# Substitutions in a nanobody designed against EngB

The target is the probable GTP-binding protein EngB from Thermotoga maritima.

Target sequence: MIIRDVELVKVARTPGDYPPPLKGEVAFVGRSNVGKSSLLNALFNRKIAFVSKTPGKTRSINFYLVNSKYYFVDLPGYGYAKVSKKERMLWKRLVEDYFKNRWSLQMVFLLVDGRIPPQDSDLMMVEWMKSLNIPFTIVLTKMDKVKMSERAKKLEEHRKVFSKYGEYTIIPTSSVTGEGISELLDLISTLLKEN

Starting nanobody, numbered sequentially: QVQLVESGGGLVQAGGSLRLSCAASGFTVSDFNMAWFRRAPGKEREFVAYINGETGFKEYTDSVKGRFTISRDHAKNTVSLQMNSLRPEDTAVYYCAKKDKKVGTEFDYWGQGTRVTVSA

Backbone model:
Amino acid sequence: MIIRDVELVKVARTPGDYPPPLKGEVAFVGRSNVGKSSLLNALFNRKIAFVSKTPGKTRSINFYLVNSKYYFVDLPGYGYAKVSKKERMLWKRLVEDYFKNRWSLQMVFLLVDGRIPPQDSDLMMVEWMKSLNIPFTIVLTKMDKVKMSERAKKLEEHRKVFSKYGEYTIIPTSSVTGEGISELLDLISTLLKEN
Amino acid sequence: QVQLVESGGGLVQAGGSLRLSCAASGFTVSDFNMAWFRRAPGKEREFVAYINGETGFKEYTDSVKGRFTISRDHAKNTVSLQMNSLRPEDTAVYYCAKKDKKVGTEFDYWGQGTRVTVSA
């Protein structure tokens, strides 16, 4: 997929804020500080997505219009330990409303830190998306920070953990080196049936 | 066996109104996600309006927002499209569609369509 233009067109706090559905969309979610904004900027090849200064307090869904035809949807991060139960429930409602109401969603990209084992919050997210029948692909981030001698081991550790939940595609990436960016864009192009 | 039958199409002057109806059989309309699509001459089928079966949430394409209203009637097992302030560019065959899966862009069942013609 060649991205010619990108624009942030909506910051949605309720389903009433969603922009009109177009030809399709993909969504991105992960733990706070997993590198989601950096990955989005690498996909866009421009600095348009920003990291929240208050992790775990994000209360909006950002809709990026890509090539005037598709949305790349930035879902709020999860799993920051210093947020209240109320804030976690508000996050859950915001994301659940999106999953239940947005019919044009094709795939969720679950960003997981490639440097460490999958966290309990990542596994809870997997279970939740399975229970809602939401299709997802796993994206390992920050792979430039994994020693070359340990990459095969880290990949196998993630594969073993996620295989307990089903058969999932796992794509290693780095926003620093560009690893996996072209592969991810090609997958997105196929999912959205772009020509 | 799922069946969708659209009605209510016809010829109308610009600025007029029409109400389309989709009679459903083989399933309960209010349990499923339903939509209206349209195909203008020489164009691909395009999204018009959507209603979520579980939540009742509605979505519209930009060109019809504020003019068209999707609704459902559980007692009659129908989905309707109220079309107000019609324009010549609304001229199309309108299709009712049912979605089995909650996620993805594919609609699984389609009606035969009803023709709407809006004269200048």
């Amino acid at each position: 997929m060649i991205i010619r233009d990108v624009e942030l067109v909506k910051v949605a706090r309720t389903p009433g804020d969603y922009p009109p559905p177009l030809k399709g969309e993909v969504a991105f979610v992960g733990r706070s500080n997993v590198g989601k904004s950096s990955l989005l900027n690498a996909l866009f090849n421009r600095k348009i997505a920003f990291v929240s200064k208050t992790p775990g307090k994000t209360r909006s869904i950002n809709f990026y219009l890509v090539n005037s035809k598709y949305y790349f949807v930035d879902l709020p991060g999860y799993g920051y330990a210093k947020v209240s139960k109320k804030e976690r429930m508000l996050w859950k409602r915001l994301v659940e409303d999106y999953f239940k109401n947005r019919w044009s969603l094709q795939m969720v990209f679950l960003l997981v830190d490639g440097r460490i084992p999958p966290q309990d919050s990542d596994l809870m997210m997997v279970e939740w998306m399975k229970s809602l029948n939401i299709p997802f692909t796993i994206v390992l981030t920050k792979m430039d920070k994994v020693k070359m001698s340990e990459r095969a081991k880290k990949l196998e550790e993630h594969r073993k953990v996620f295989s307990k939940y089903g058969e999932y595609t796992i794509i290693p990436t780095s926003s620093v080196t560009g690893e996996g960016i072209s592969e991810l864009l090609d997958l997105i192009s196929t999912l959205l049936k772009e020509n | 066996q799922v069946q969708l039958v659209e009605s209510g199409g016809g010829l109308v002057q610009a600025g007029g109104s029409l109400r389309l109806s989709c009679a459903a059989s083989g399933f309960t309309v209010s349990d499923f996600n339903m939509a209206w699509f349209r195909r203008a001459p020489g164009k691909e089928r395009e999204f018009v309006a959507y209603i979520n079966g579980e939540t009742g949430f509605k979505e519209y394409t930009d060109s019809v927002k504020g003019r068209f209203t999707i609704s459902r009637d559980h007692a009659k097992n129908t989905v309707s499209l109220q079309m107000n302030s019609l324009r010549p560019e609304d001229t199309a065959v309108y299709y009712c569609a049912k979605k089995d899966k909650k996620v993805g862009t594919e609609f699984d069942y389609w009606g035969q369509g009803t023709r709407v013609t809006v004269s200048a």

All structures and effects on binding here are computed estimates, untested by experiment.

## Trial 1: F57Q

Problem: What happens when glutamine replaces Phe57 in the binder's CDR2?

Solution: The variant is predicted to bind far more weakly. Phe57 rests against target Pro15, Tyr18 and Asn101, whereas the glutamine variant has no reliable placement. A flexible amide probably cannot replace the ring's broad nonpolar surface.

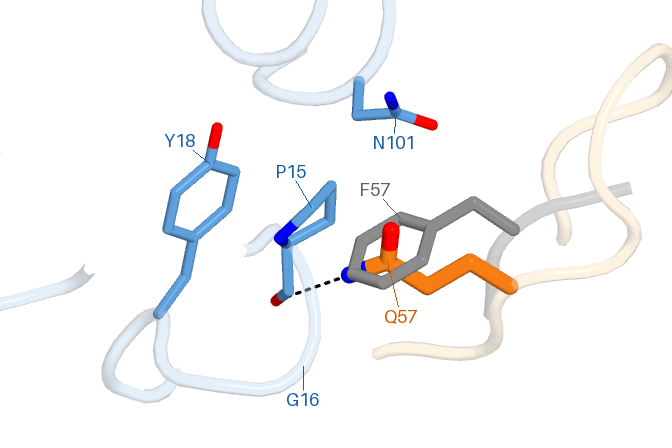
F57Q, with the old side chain gray, the new one orange, and target Pro15, Tyr18 and Asn101 blue. These views use one predicted model apiece and draw its polar contacts as dashes; the text goes by what most predictions agree on, which may be fewer bonds.

## Trial 2: T105K

Problem: How does lysine fare in place of CDR3 Thr105?

Solution: The modelled interaction gets weaker. Threonine touches target Trp103 and hydrogen-bonds to target Gln106, while the long, charged lysine finds no lasting partner. The salt bridge from binder Glu54 to target Lys100 also disappears.

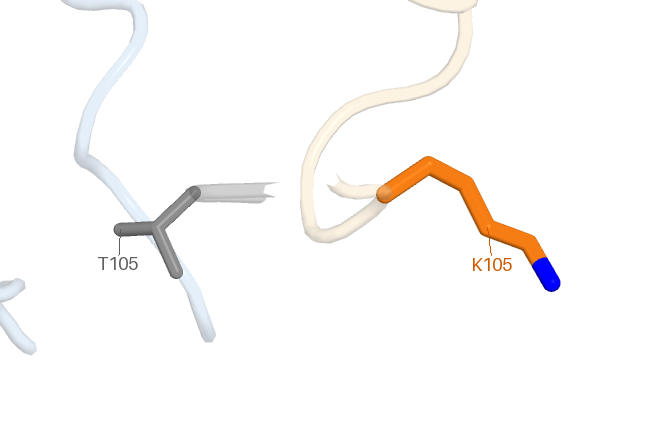
T105K, with the old binder overlaid on the new pose and no target residue near enough to draw.

## Trial 3: V103D

Problem: What does aspartate do in place of CDR3 Val103?

Solution: It is strongly disfavored by the calculation. Valine nestles against target Leu105, Ile134 and Pro135; with aspartate, no dependable complex emerges. Burying a charge on this hydrophobic patch is probably costly.

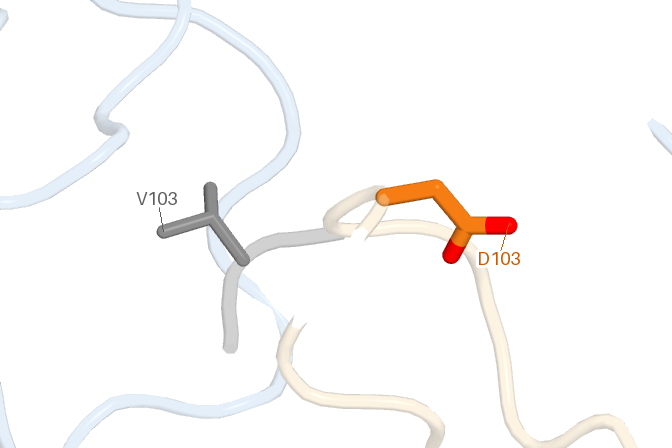
V103D, with the old binder superimposed on the new pose and no target residue nearby.

## Trial 4: V103N

Problem: What about uncharged asparagine at the same position?

Solution: It too is predicted to impair binding severely, leaving the binder's position uncertain. Charge alone therefore seems an insufficient explanation: valine's nonpolar partners apparently suit a neutral amide poorly as well.

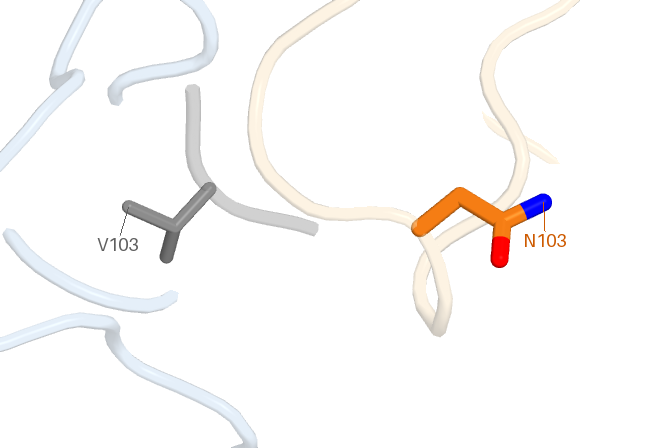
V103N, with the old binder placed over the new pose and no target residue in range.

## Trial 5: V103T

Problem: How does threonine compare with binder Val103?

Solution: It underperforms in silico by a wide margin, with no trustworthy docking. Threonine keeps valine's branched shape but trades a methyl for a hydroxyl, suggesting that this patch needs hydrophobic character.

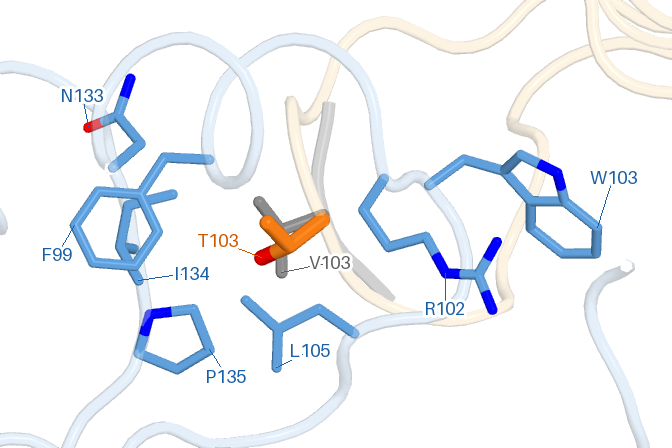
V103T beside target Leu105, Ile134 and Pro135.

## Trial 6: G104M

Problem: What follows when CDR3 Gly104 becomes methionine?

Solution: The modelled interaction gets much weaker. Glycine makes a backbone-to-backbone hydrogen bond with target Leu105, and the methionine variant cannot be placed with confidence. A side chain may obstruct that close approach or disturb a conformation that glycine allows.

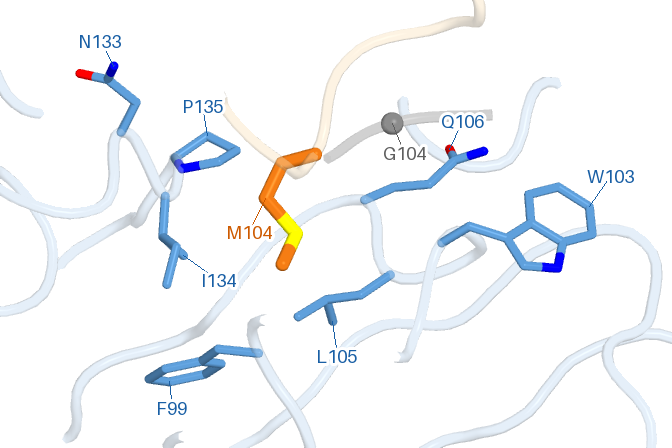
G104M near target Trp103, Leu105 and Gln106.

## Trial 7: Y50I

Problem: What is the effect of isoleucine in place of CDR2 Tyr50?

Solution: The variant is predicted to bind much more tightly and becomes the parent sequence. Both residues lie against target Trp103, so the contacts do not explain the gain. The smaller aliphatic side chain may fit the indole ring more comfortably.

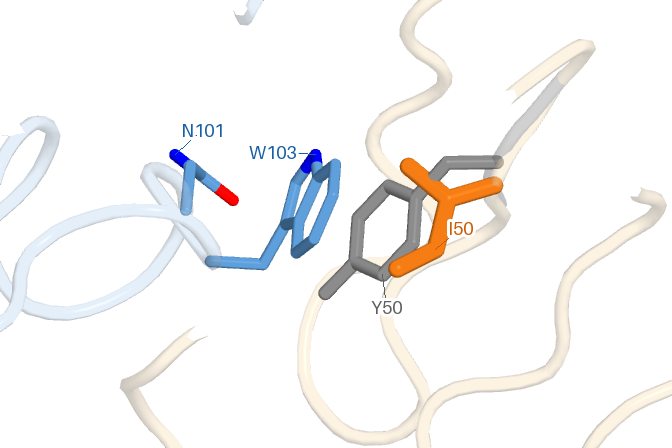
Y50I with target Asn101 and Trp103.

## Trial 8: T105Y

Problem: How does tyrosine fare in place of CDR3 Thr105?

Solution: The calculation strongly favors this substitution, which is carried forward. In the parent sequence, threonine touches only target Trp103. Tyrosine spreads across target Leu22, Lys23, Gly24, Trp103, Ser104 and Asn195. It hydrogen-bonds to the Leu22 backbone and, through its own backbone, to target Gln106. Its large ring and polar tip plausibly engage surface beyond threonine's reach.

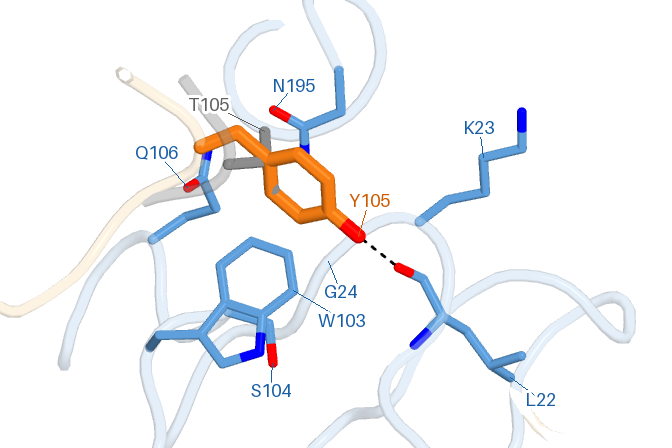
T105Y among target Leu22, Lys23, Gly24, Trp103 and Gln106.

## Trial 9: K102P

Problem: What happens when proline replaces CDR3 Lys102?

Solution: It is predicted to improve binding slightly and joins the parent sequence. Lysine only grazes target Trp103, whereas proline sits against target Asn133 and may stiffen the loop. Binder Tyr105 gains a hydrogen bond to the target Gly24 backbone and trades its bond to target Gln106 for packing. The salt bridge from binder Glu44 to target Lys23 is lost.

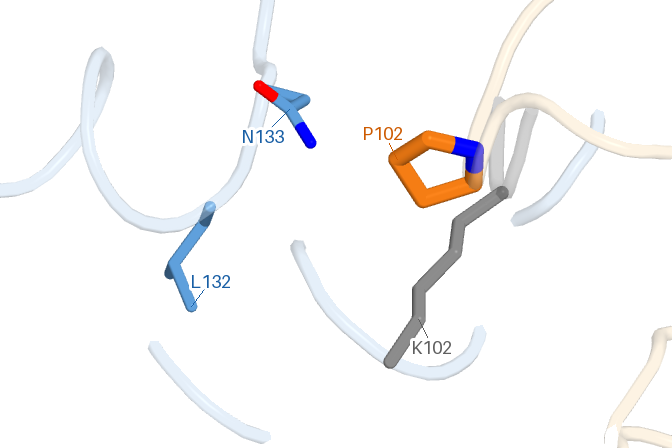
K102P beside target Leu132 and Asn133.

## Trial 10: Y105S

Problem: How does serine compare with binder Tyr105?

Solution: The variant is predicted to bind far more weakly. Serine keeps a hydroxyl but none of tyrosine's contacts, suggesting that the ring supplies both packing and reach. Binder Pro102, Val103 and Gly104 each lose a contact too, and a new salt bridge from binder Glu106 to target Lys193 does not compensate.

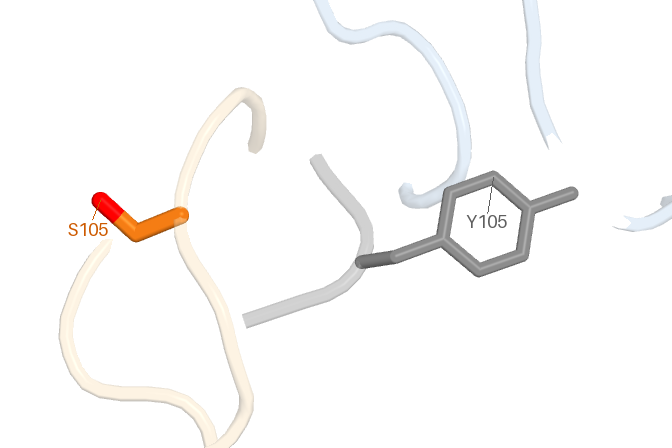
Y105S, with the old binder overlaid on the new pose and no target residue close enough to show.

## Trial 11: I50Y

Problem: What does returning binder position 50 to tyrosine do now?

Solution: The reversion greatly underperforms in silico, so Ile50 stays. Either residue contacts target Trp103, and with tyrosine, binder Glu59 and Lys99 even gain contacts there. Binder Glu54, Thr55 and Tyr105 each lose one elsewhere. These mixed changes offer no clear explanation, but the preference for isoleucine holds in both backgrounds.

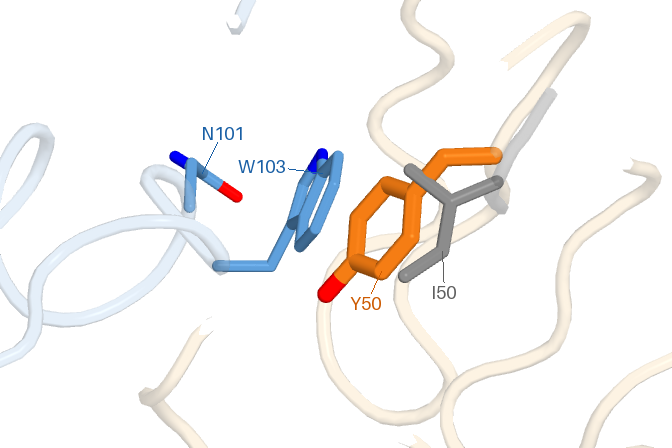
I50Y with target Asn101 and Trp103.

## Trial 12: V103F

Problem: What does phenylalanine do in place of binder Val103?

Solution: The modelled interaction weakens. The ring retains target Leu105 and Ile134 but exchanges Pro135 for Phe99, while binder Pro102 loses touch with target Asn133. Hydrophobicity alone seems insufficient; a rigid, bulky ring may fit awkwardly.

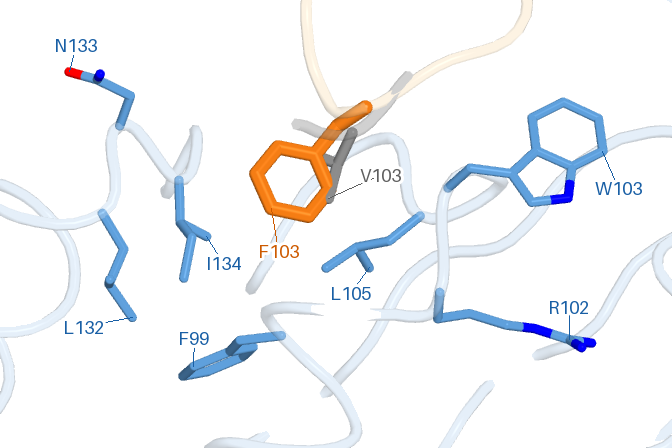
V103F among target Phe99, Leu105 and Ile134.

## Trial 13: E54P

Problem: What follows when CDR2 Glu54 becomes proline?

Solution: This substitution is predicted to impair binding. Glutamate lies against target Lys100 and forms a salt bridge with it, while proline makes no persistent contact. Either that loss or proline's backbone constraint could be responsible.

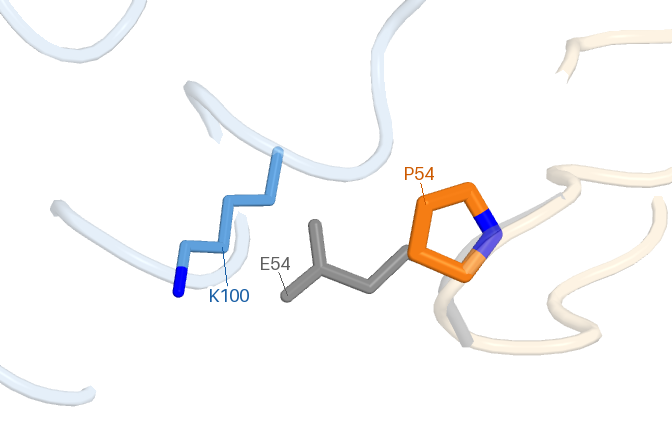
E54P near target Lys100.

## Trial 14: E54D

Problem: How does aspartate compare with binder Glu54?

Solution: Predicted binding is essentially unchanged, and the parent sequence keeps glutamate. The shorter aspartate also loses contact with target Lys100, so the salt bridge appears dispensable. Proline's penalty more likely reflects its backbone geometry or the missing negative charge.

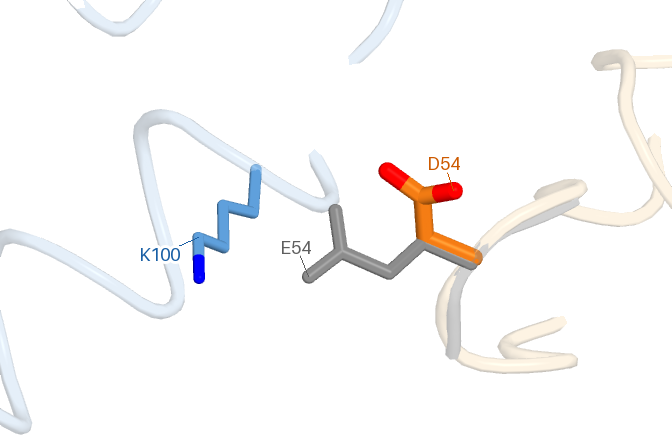
E54D near target Lys100.

## Trial 15: V103M

Problem: What about methionine in place of binder Val103?

Solution: The two perform about equally in silico, and valine stays. Like phenylalanine, methionine touches target Phe99, Leu105 and Ile134, and the contacts with target Pro135 and Asn133 disappear. Those losses alone therefore cannot explain phenylalanine's result; a flexible nonpolar chain may simply adapt better.

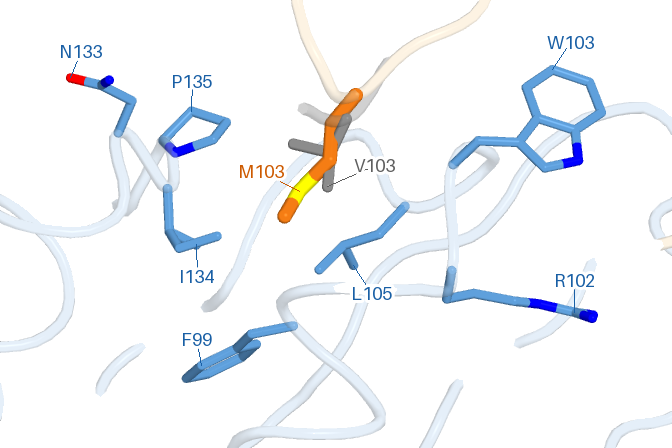
V103M among target Phe99, Leu105 and Ile134.

## Trial 16: E59F

Problem: What happens when phenylalanine replaces CDR2 Glu59?

Solution: It is heavily disfavored by the calculation. Glutamate touches target Pro21 and forms a salt bridge with target Arg102. Phenylalanine covers target Tyr18 through Pro21 but forfeits the charge pair, and binder Val103 loses contact with target Leu105. The broader packing apparently cannot offset such losses.

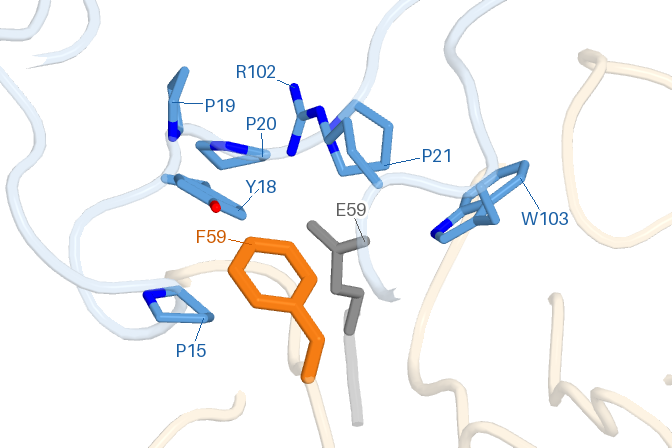
E59F beside target Tyr18, Pro19, Pro20, Pro21 and Arg102.

## The resulting design

The best design carries Y50I, T105Y and K102P. It has a confidently modelled interface and is predicted to bind much more tightly than the starting nanobody.

Final sequence: QVQLVESGGGLVQAGGSLRLSCAASGFTVSDFNMAWFRRAPGKEREFVAIINGETGFKEYTDSVKGRFTISRDHAKNTVSLQMNSLRPEDTAVYYCAKKDKPVGYEFDYWGQGTRVTVSA

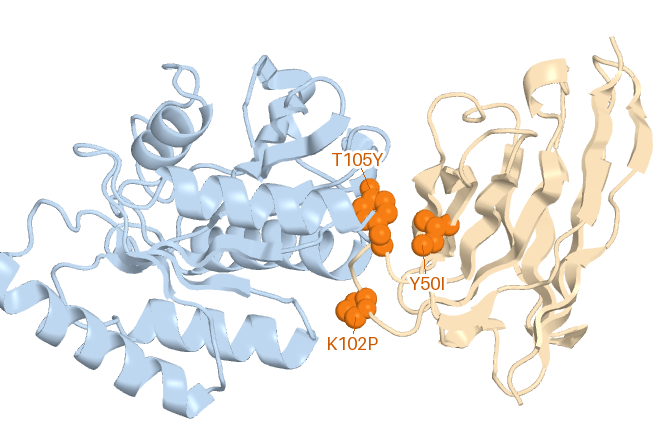
The final complex, with the target pale blue, the binder pale orange, and the Y50I, K102P and T105Y side chains as orange spheres.

The predictions favor a binder that surrounds target Trp103 with Phe47, Ile50, Tyr105 and Phe107. In CDR3, they favor valine or methionine at 103 for the hydrophobic patch, glycine at 104 for backbone pairing, and tyrosine at 105 for broad packing and hydrogen bonds, with a small benefit from proline at 102. In CDR2, they favor phenylalanine at 57 against target Pro15 and glutamate at 59 opposite target Arg102, while 54 accepts either acidic residue.

The predictions argue against polar residues or phenylalanine at binder position 103, methionine at 104, and serine or lysine at 105. They also disfavor tyrosine at 50, proline at 54, glutamine at 57, and trading the charge at 59 for an aromatic ring.